# Side-chain choices in an antibody Fv against a DUF433 protein

The surface covered by this antibody Fv was a patch of helices and adjoining loops on a bacterial DUF433 domain-containing protein. It mixed acidic side chains and arginines with small polar and hydrophobic residues.

Target sequence: MVDWRQHFTRDPNVCHGQLCAKGTRVLITNILDSLAEGATRDEILASYPSLRVEHVEAAMCYAAELAREESILPVTDL

Starting Fv: VH: QVQLVQSGAEVKKPGESVKVSCKASGYTSDEDVYHWVRQAPGQGLEWMGWIFLYYLSTQYNEKFKGRVTITADKSTSTAYMELSSLRSEDTAVYYCARRYGDDEYWGQGTTVTVSS VL: DIQMTQSPSSLSASVGDRVTITCKASQNVRDPLAWYQQKPGKAPKLLISSATYLQSGVPSRFSGSGSGTDFTLTISSLQPEDFATYFCQQRTPKSFTFGQGTKVEIK

Co-folded model of the target and the binder:
Amino acid sequence: MVDWRQHFTRDPNVCHGQLCAKGTRVLITNILDSLAEGATRDEILASYPSLRVEHVEAAMCYAAELAREESILPVTDL
Amino acid sequence: QVQLVQSGAEVKKPGESVKVSCKASGYTSDEDVYHWVRQAPGQGLEWMGWIFLYYLSTQYNEKFKGRVTITADKSTSTAYMELSSLRSEDTAVYYCARRYGDDEYWGQGTTVTVSS
Amino acid sequence: DIQMTQSPSSLSASVGDRVTITCKASQNVRDPLAWYQQKPGKAPKLLISSATYLQSGVPSRFSGSGSGTDFTLTISSLQPEDFATYFCQQRTPKSFTFGQGTKVEIK
Repeated sequence: MVDWRQHFTRDPNVCHGQLCAKGTRVLITNILDSLAEGATRDEILASYPSLRVEHVEAAMCYAAELAREESILPVTDL
Repeated sequence: QVQLVQSGAEVKKPGESVKVSCKASGYTSDEDVYHWVRQAPGQGLEWMGWIFLYYLSTQYNEKFKGRVTITADKSTSTAYMELSSLRSEDTAVYYCARRYGDDEYWGQGTTVTVSS
Repeated sequence: DIQMTQSPSSLSASVGDRVTITCKASQNVRDPLAWYQQKPGKAPKLLISSATYLQSGVPSRFSGSGSGTDFTLTISSLQPEDFATYFCQQRTPKSFTFGQGTKVEIK
């Protein structure tokens, strides 16, 4: 499993302080939204030419870790 | 530096096929994507498809479905685009492009003329 | 497919003018939008990626803005070497689409 912490950045001057793929201007949410809309990782990488395979893999690992953290926002308590 | 050199001009008849090659030299990566784009005389740019070298996966513009095949040979750093069942409307300059880091490199173009 | 419509199709301008070219998508493309410059007989040159990211070696007089469906390329002070045709390209997953192009000519 990719250590996603090494592949992200949060720089107020790059993505307005939002979580981005390191070395790019691509938001992690853009990667995850693309996946949720049915794009494959290959299609995402073709769309965002600054991305690398590890960026997309790291985004998925991050989302999986968030999902394991049920104390953040349980689905039933919204 | 990455340079892309495409195969030479082709003259074809309707119904034939053409296969254009695009050889990369210099630094390259398996994570690069080759794109194929064409331009008819006096017209705009038209995306044809891409191949992602890491998985050798492809995506094609629906307009060319069933007629275009994009392949790559990693050992020679060469991508290929084959267009079948040629029509006069396929007369165009065909470009390959390859991403390297944040840069994008284009071949010189290959003129394909389809005439009876 | 997402259709990309550029405006204007052509324009005449003088050196020093501010030039604005727009590109409208038929549906949301987020920000994987590129701008290209093409001179006659040459391959296209990438100017801007991700709607706003200026490519290395491209003069700072070029800028991109917009998101969603409406995007703009601006040349703040037109130079003699900027007379060319400009294309937008949406790069959403599944399919890429170019606008029809905008020819910038000397007045």

All structures and outcomes here were computed rather than measured in the laboratory. Binder residues carry the label VH or VL and are numbered sequentially along each chain, not by an antibody scheme. Each round mutated the best design so far and was compared with it.

## Round 1: VH S57Y

VH S57Y was predicted to bind worse. It replaced a small CDR-H2 serine with a bulky phenol. Neither the start nor the variant could be placed reliably on the target, so no contact explained the loss.

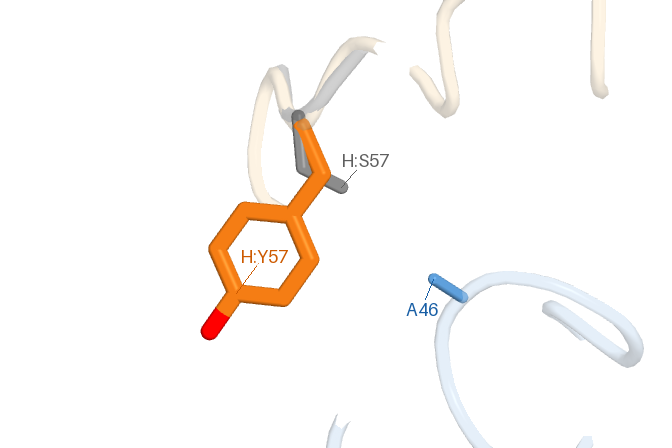
VH S57Y near target A46, with the old binder laid onto the new pose, the old side chain gray, the new one orange and the target blue. Only one of the repeated predictions is pictured each time, with dashes for its possible hydrogen bonds; some don't hold up in repeat predictions, and the text doesn't count them.

## Round 2: VH S57R + VL R91I + VL F96I

VH S57R + VL R91I + VL F96I gave a poorer predicted binder. CDR-H2 gained a positive charge, while CDR-L3 traded a charge and an aromatic ring for branched hydrocarbons. The binding geometry stayed uncertain, leaving the cause open.

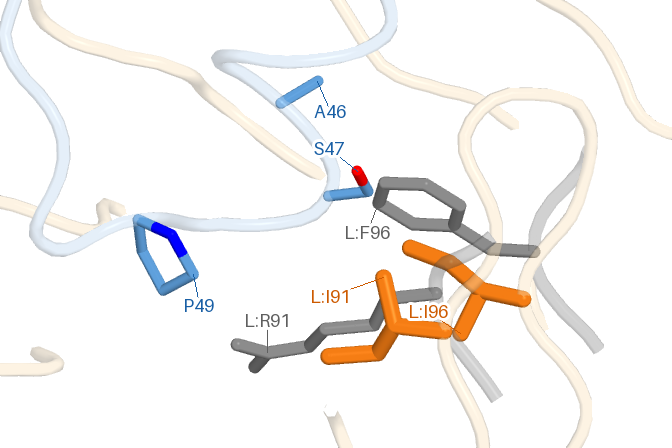
VL R91I + VL F96I beside target A46, S47 and P49.

## Round 3: VH E31F + VH W50R + VH D102Y

The combination VH E31F + VH W50R + VH D102Y was predicted to be damaging. Acids in CDR-H1 and CDR-H3 became aromatic, and a CDR-H2 tryptophan became arginine. All three made the Fv more positive, but no dependable pose linked that shift to the result.

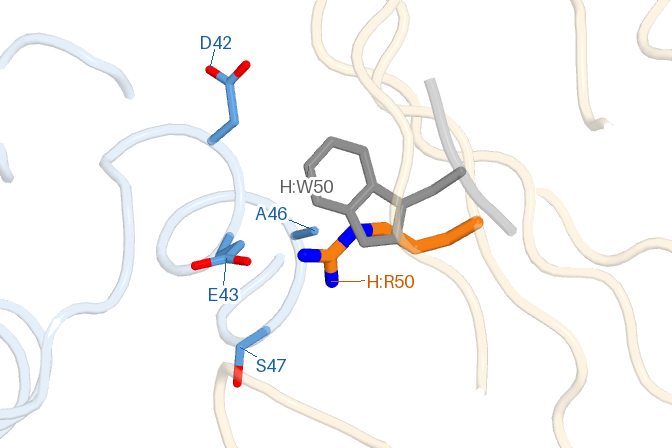
VH W50R with target D42, E43, A46 and S47.

## Round 4: VL Y53H + VL T92S

VL Y53H + VL T92S was predicted to be tolerated, with little change either way. CDR-L2 kept a ring and CDR-L3 a hydroxyl, which may explain the tolerance, although contacts could not be assigned. The start remained the best design so far.

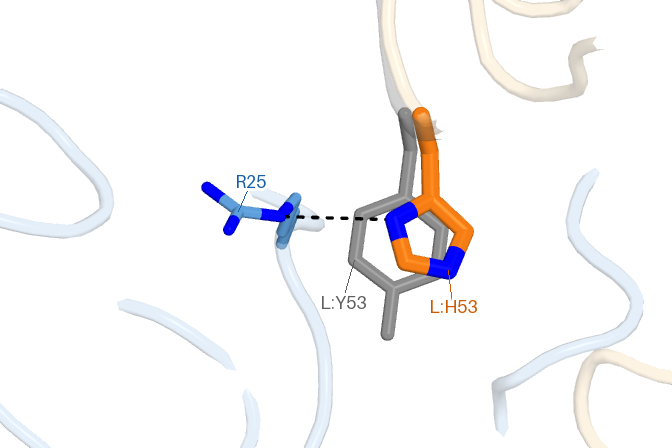
VL Y53H next to target R25.

## Round 5: VH Y100D + VL D31T + VL P93T

With VH Y100D + VL D31T + VL P93T, the Fv was predicted to bind worse. A CDR-H3 ring became an acid, and threonines replaced a CDR-L1 acid and a CDR-L3 proline. Removing proline can loosen a loop, but the model was too uncertain to support that explanation.

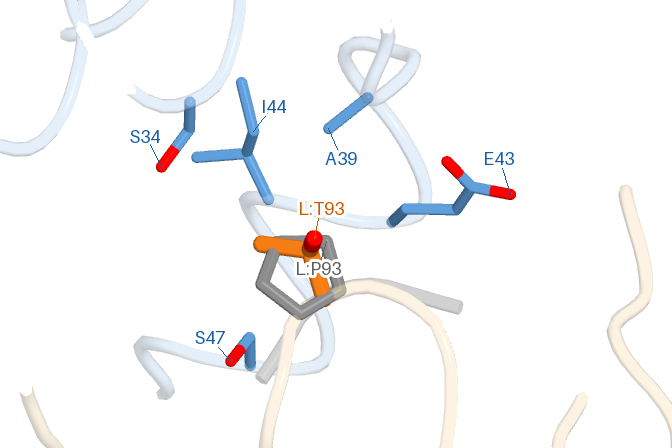
VL P93T among target S34, A39, E43, I44 and S47.

## Round 6: VH S57L + VL P32K + VL P93I

VH S57L + VL P32K + VL P93I made a poorer predicted binder. It put a larger, nonpolar residue in CDR-H2 and removed prolines from CDR-L1 and CDR-L3. Without a trustworthy pose, added bulk and lost rigidity were only possible causes.

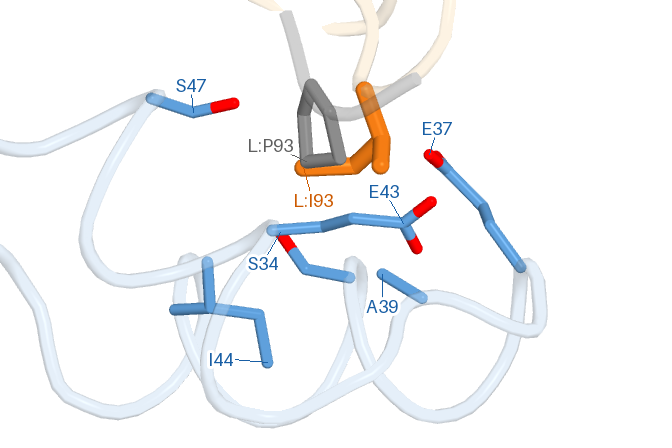
VL P93I with target S34, E37, A39, E43, I44 and S47.

## Round 7: VH W50K + VH Q59K + VH G101Q

Together, VH W50K + VH Q59K + VH G101Q were predicted to be damaging. CDR-H2 gained two lysines, and CDR-H3 lost a flexible glycine. As in round 3, a cation replaced the ring of VH W50, but that mutation was not isolated and its contacts were unresolved.

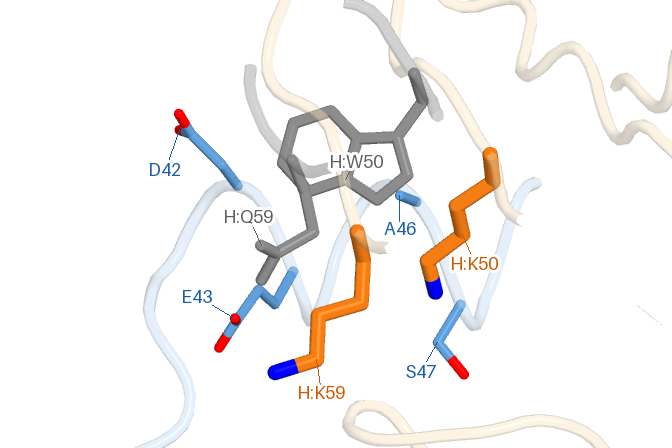
VH W50K + VH Q59K near target D42, E43, A46 and S47.

## Round 8: VH W50Y + VH F52Y + VL P32I

After VH W50Y + VH F52Y + VL P32I, predicted binding was about the same. Both CDR-H2 positions stayed aromatic and the CDR-L1 position stayed nonpolar, perhaps preserving their roles. The pose remained unsettled, and the mutations were not kept.

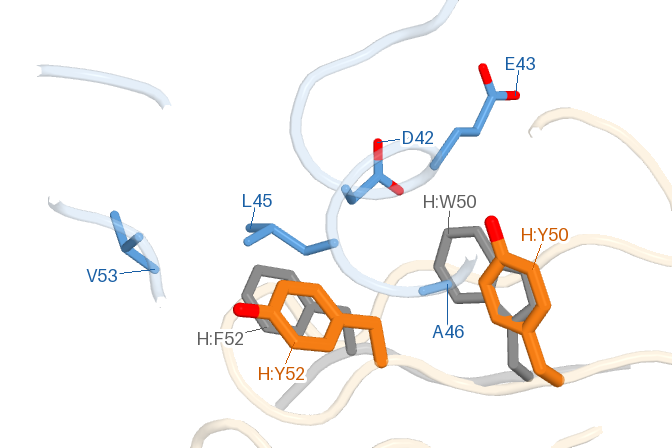
VH W50Y + VH F52Y beside target D42, E43, L45, A46 and V53.

## Round 9: VH S57H

On its own, VH S57H was predicted to bind worse. No reliable contacts were available, but tyrosine and histidine had now each lost to serine, as had combinations containing arginine or leucine. This suggested that the position suited a small side chain.

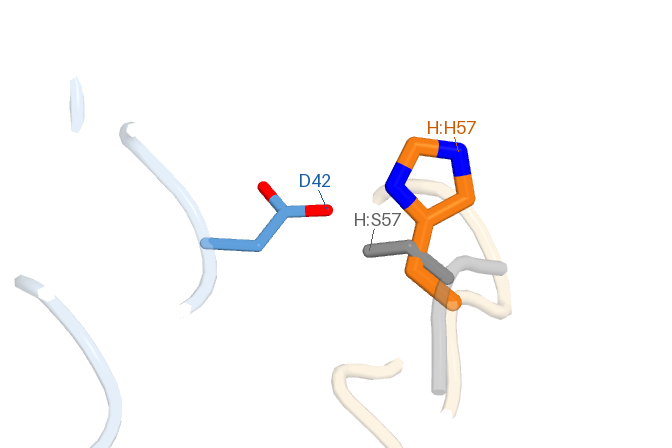
VH S57H next to target D42.

## Round 10: VH E31I + VH G101E + VL T52Q

The variant VH E31I + VH G101E + VL T52Q was a poorer predicted binder. It removed an acid from CDR-H1, added one to CDR-H3 and lengthened a polar CDR-L2 side chain. Its placement was too doubtful to interpret, and the start was retained.

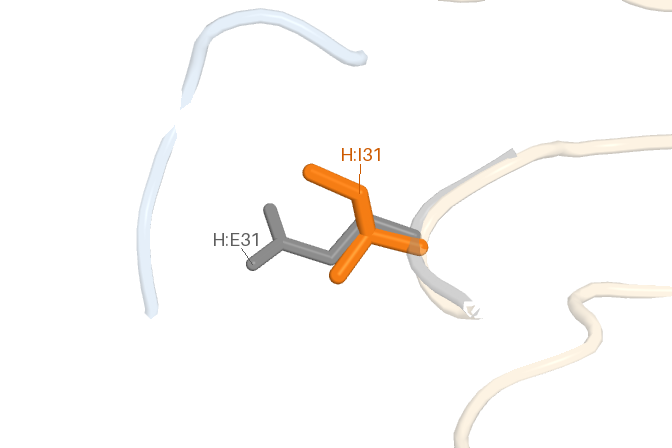
VH E31I, with the old binder laid onto the new pose and no target residue close enough to draw.

## Round 11: VH G101D + VL R91Q

VH G101D + VL R91Q was predicted to bind far better, and both mutations were carried forward. The previously uncertain complex now had a defined pose. In CDR-H3, VH D101 formed a backbone-to-backbone hydrogen bond with target P49, while in CDR-L3 the backbone of VL Q91 bonded to target S47.

Because these bonds used the binder's main chain, the side chains may have helped indirectly. Aspartate restricts a loop more than glycine does, and glutamine removes arginine's charge and some of its length. Neither mutation was tested alone, so the credit belonged to the pair.

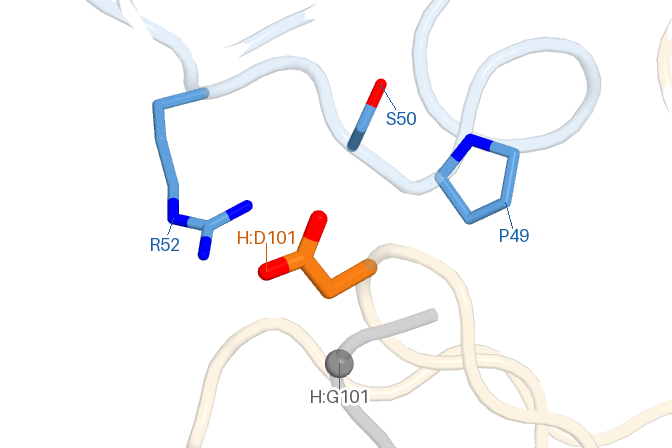
VH G101D near target P49, S50 and R52, with the old binder laid onto the new pose.

## Round 12: VL Q91N

VL Q91N was predicted to be damaging. Asparagine kept the backbone hydrogen bond to target S47, so the contacts did not explain the loss. Its amide sits one methylene closer to the main chain and may have fitted the local space less well. Glutamine stayed.

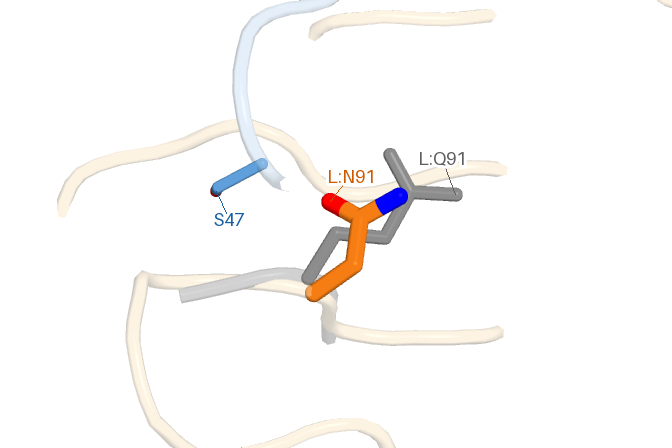
VL Q91N beside target S47.

## Round 13: VH Y55T

VH Y55T produced a better predicted binder and was kept. The CDR-H2 tyrosine had rested against target D42, whereas threonine hydrogen-bonded to it. A short hydroxyl-bearing side chain probably suited this helix-borne carboxylate better than a large ring that only lay against it.

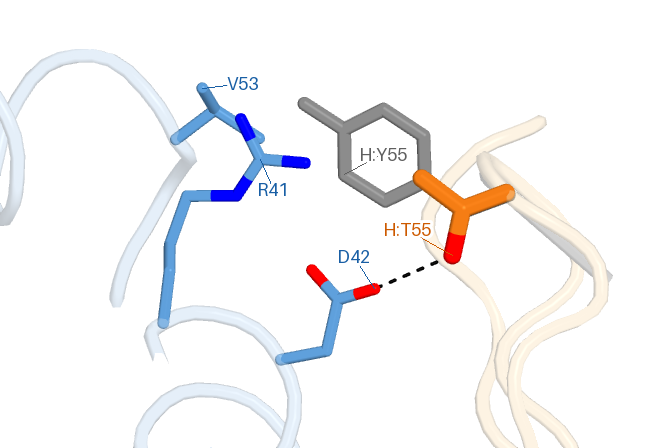
VH Y55T with target R41, D42 and V53.

## Round 14: VH W50K + VL R30Q + VL P93H

With VH W50K + VL R30Q + VL P93H, the Fv was predicted to bind far worse, and the set was dropped. Beforehand, VH W50 had lain across target D42, E43 and A46. VL R30 in CDR-L1 had hydrogen-bonded to target S34 and formed a salt bridge with target E37, and VL P93 had nestled against target A39, E43, I44 and S47.

The variant no longer had a credible pose. Disturbing ring packing and a charge pair at once was a plausible cause, though each mutation's share was unknown.

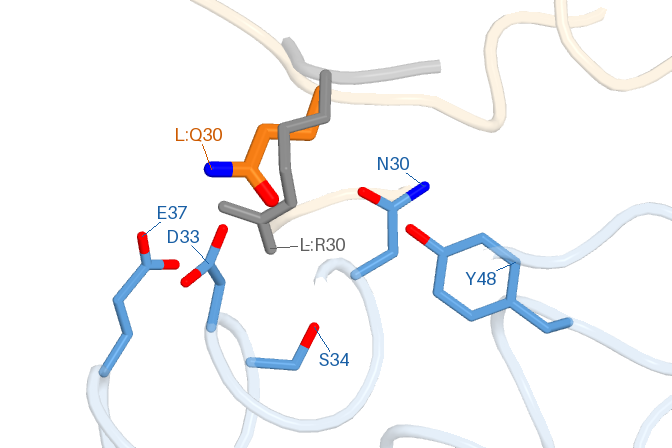
VL R30Q near target N30, D33, S34, E37 and Y48, with the variant laid onto the earlier design's pose.

## Round 15: VH Q59R + VH D101S

VH Q59R + VH D101S was a poorer predicted binder and was not kept. VH Q59 had touched and hydrogen-bonded to target E43, and arginine kept the packing but exchanged the hydrogen bond for a salt bridge. VH S101 retained the backbone bond with target P49. Elsewhere, VH E31 gained contact with target V53, and VL P93 lost contact with target I44.

These contacts did not clearly explain the decline. Either mutation could have been responsible, and a new salt bridge was not enough to make the pair favorable.

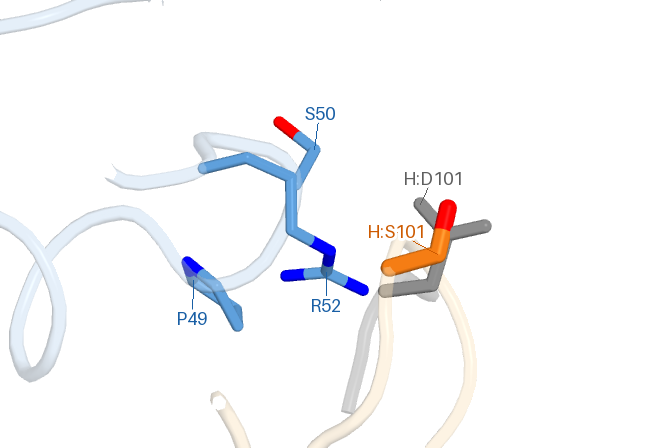
VH D101S beside target P49, S50 and R52.

## Round 16: VH T55S + VH Y100F + VL P32L

VH T55S + VH Y100F + VL P32L was predicted to be advantageous, and all three were kept. VH S55 preserved the hydrogen bond to target D42. VH F100 still lay against target R52 but lost tyrosine's hydrogen bond to it. VL L32 contacted target Y48, as proline had.

Elsewhere, VH E31 and VH F52 gained packing with target V53, and VL R30 gained a hydrogen bond to target Y48. VL D31 lost its hydrogen bond to target N30, and VL P93 lost contact with target I44. The benefit may have come from a resettling of the interface and could not be assigned to one mutation.

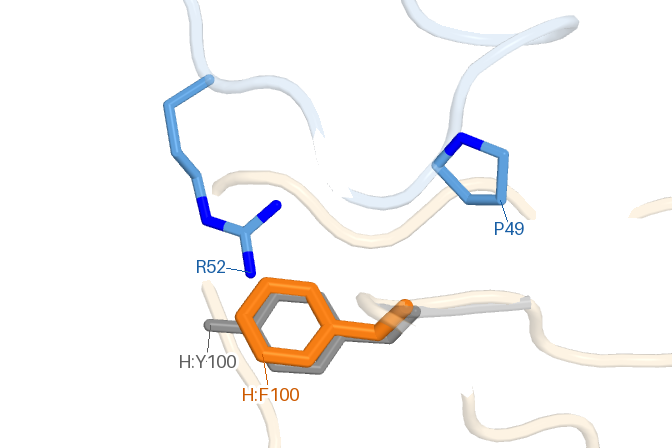
VH Y100F with target P49 and R52.

## What this target wants from a binder

The best design overall came from round 16 and was predicted to bind far better than the start, with a confidently modelled interface. It carried VH Y55S + VH Y100F + VH G101D + VL P32L + VL R91Q.

Final Fv: VH: QVQLVQSGAEVKKPGESVKVSCKASGYTSDEDVYHWVRQAPGQGLEWMGWIFLYSLSTQYNEKFKGRVTITADKSTSTAYMELSSLRSEDTAVYYCARRFDDDEYWGQGTTVTVSS VL: DIQMTQSPSSLSASVGDRVTITCKASQNVRDLLAWYQQKPGKAPKLLISSATYLQSGVPSRFSGSGSGTDFTLTISSLQPEDFATYFCQQQTPKSFTFGQGTKVEIK

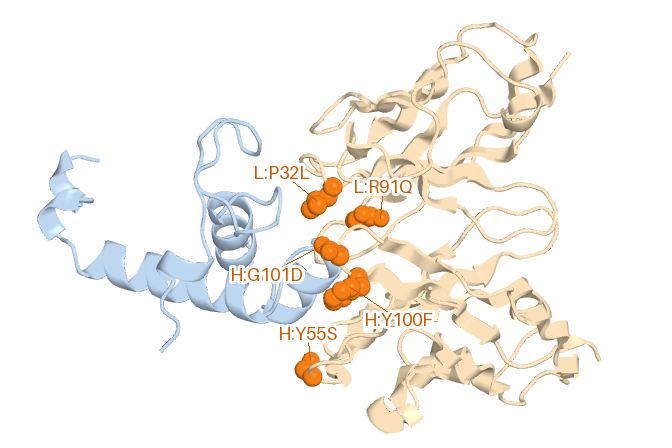
The whole final complex, with the target pale blue, the binder pale orange and side chains that differ from the start as orange spheres.

Along the helix bearing target D42, E43 and A46, the predictions favored aromatic packing bordered by neutral hydrogen-bonding groups. VH W50 and VH F52 supplied the rings, the small VH S55 and VH S57 bonded to target D42, and VH Q59 bonded to target E43.

Around target S47 to R52, they favored aspartate at VH 101 paired with glutamine at VL 91, both making backbone hydrogen bonds. An aromatic VH 100 lay against target R52, and a nonpolar VL 32 against target Y48. VL P93 and VL F96 added packing around target S47. Charges were matched locally in the final model: VH D101 with target R52, VH D102 with target R25, VL R30 with target E37, and VL K94 with target E43.

The predictions disfavored rings at VH 55 and VH 57 and the shorter amide at VL 91. Every combination that put a cation at VH 50, 57 or 59, or replaced VL P93, also fared worse. Those mutations were never isolated, but the pattern argued for keeping that proline and against adding positive charge to CDR-H2 simply because it faced acids.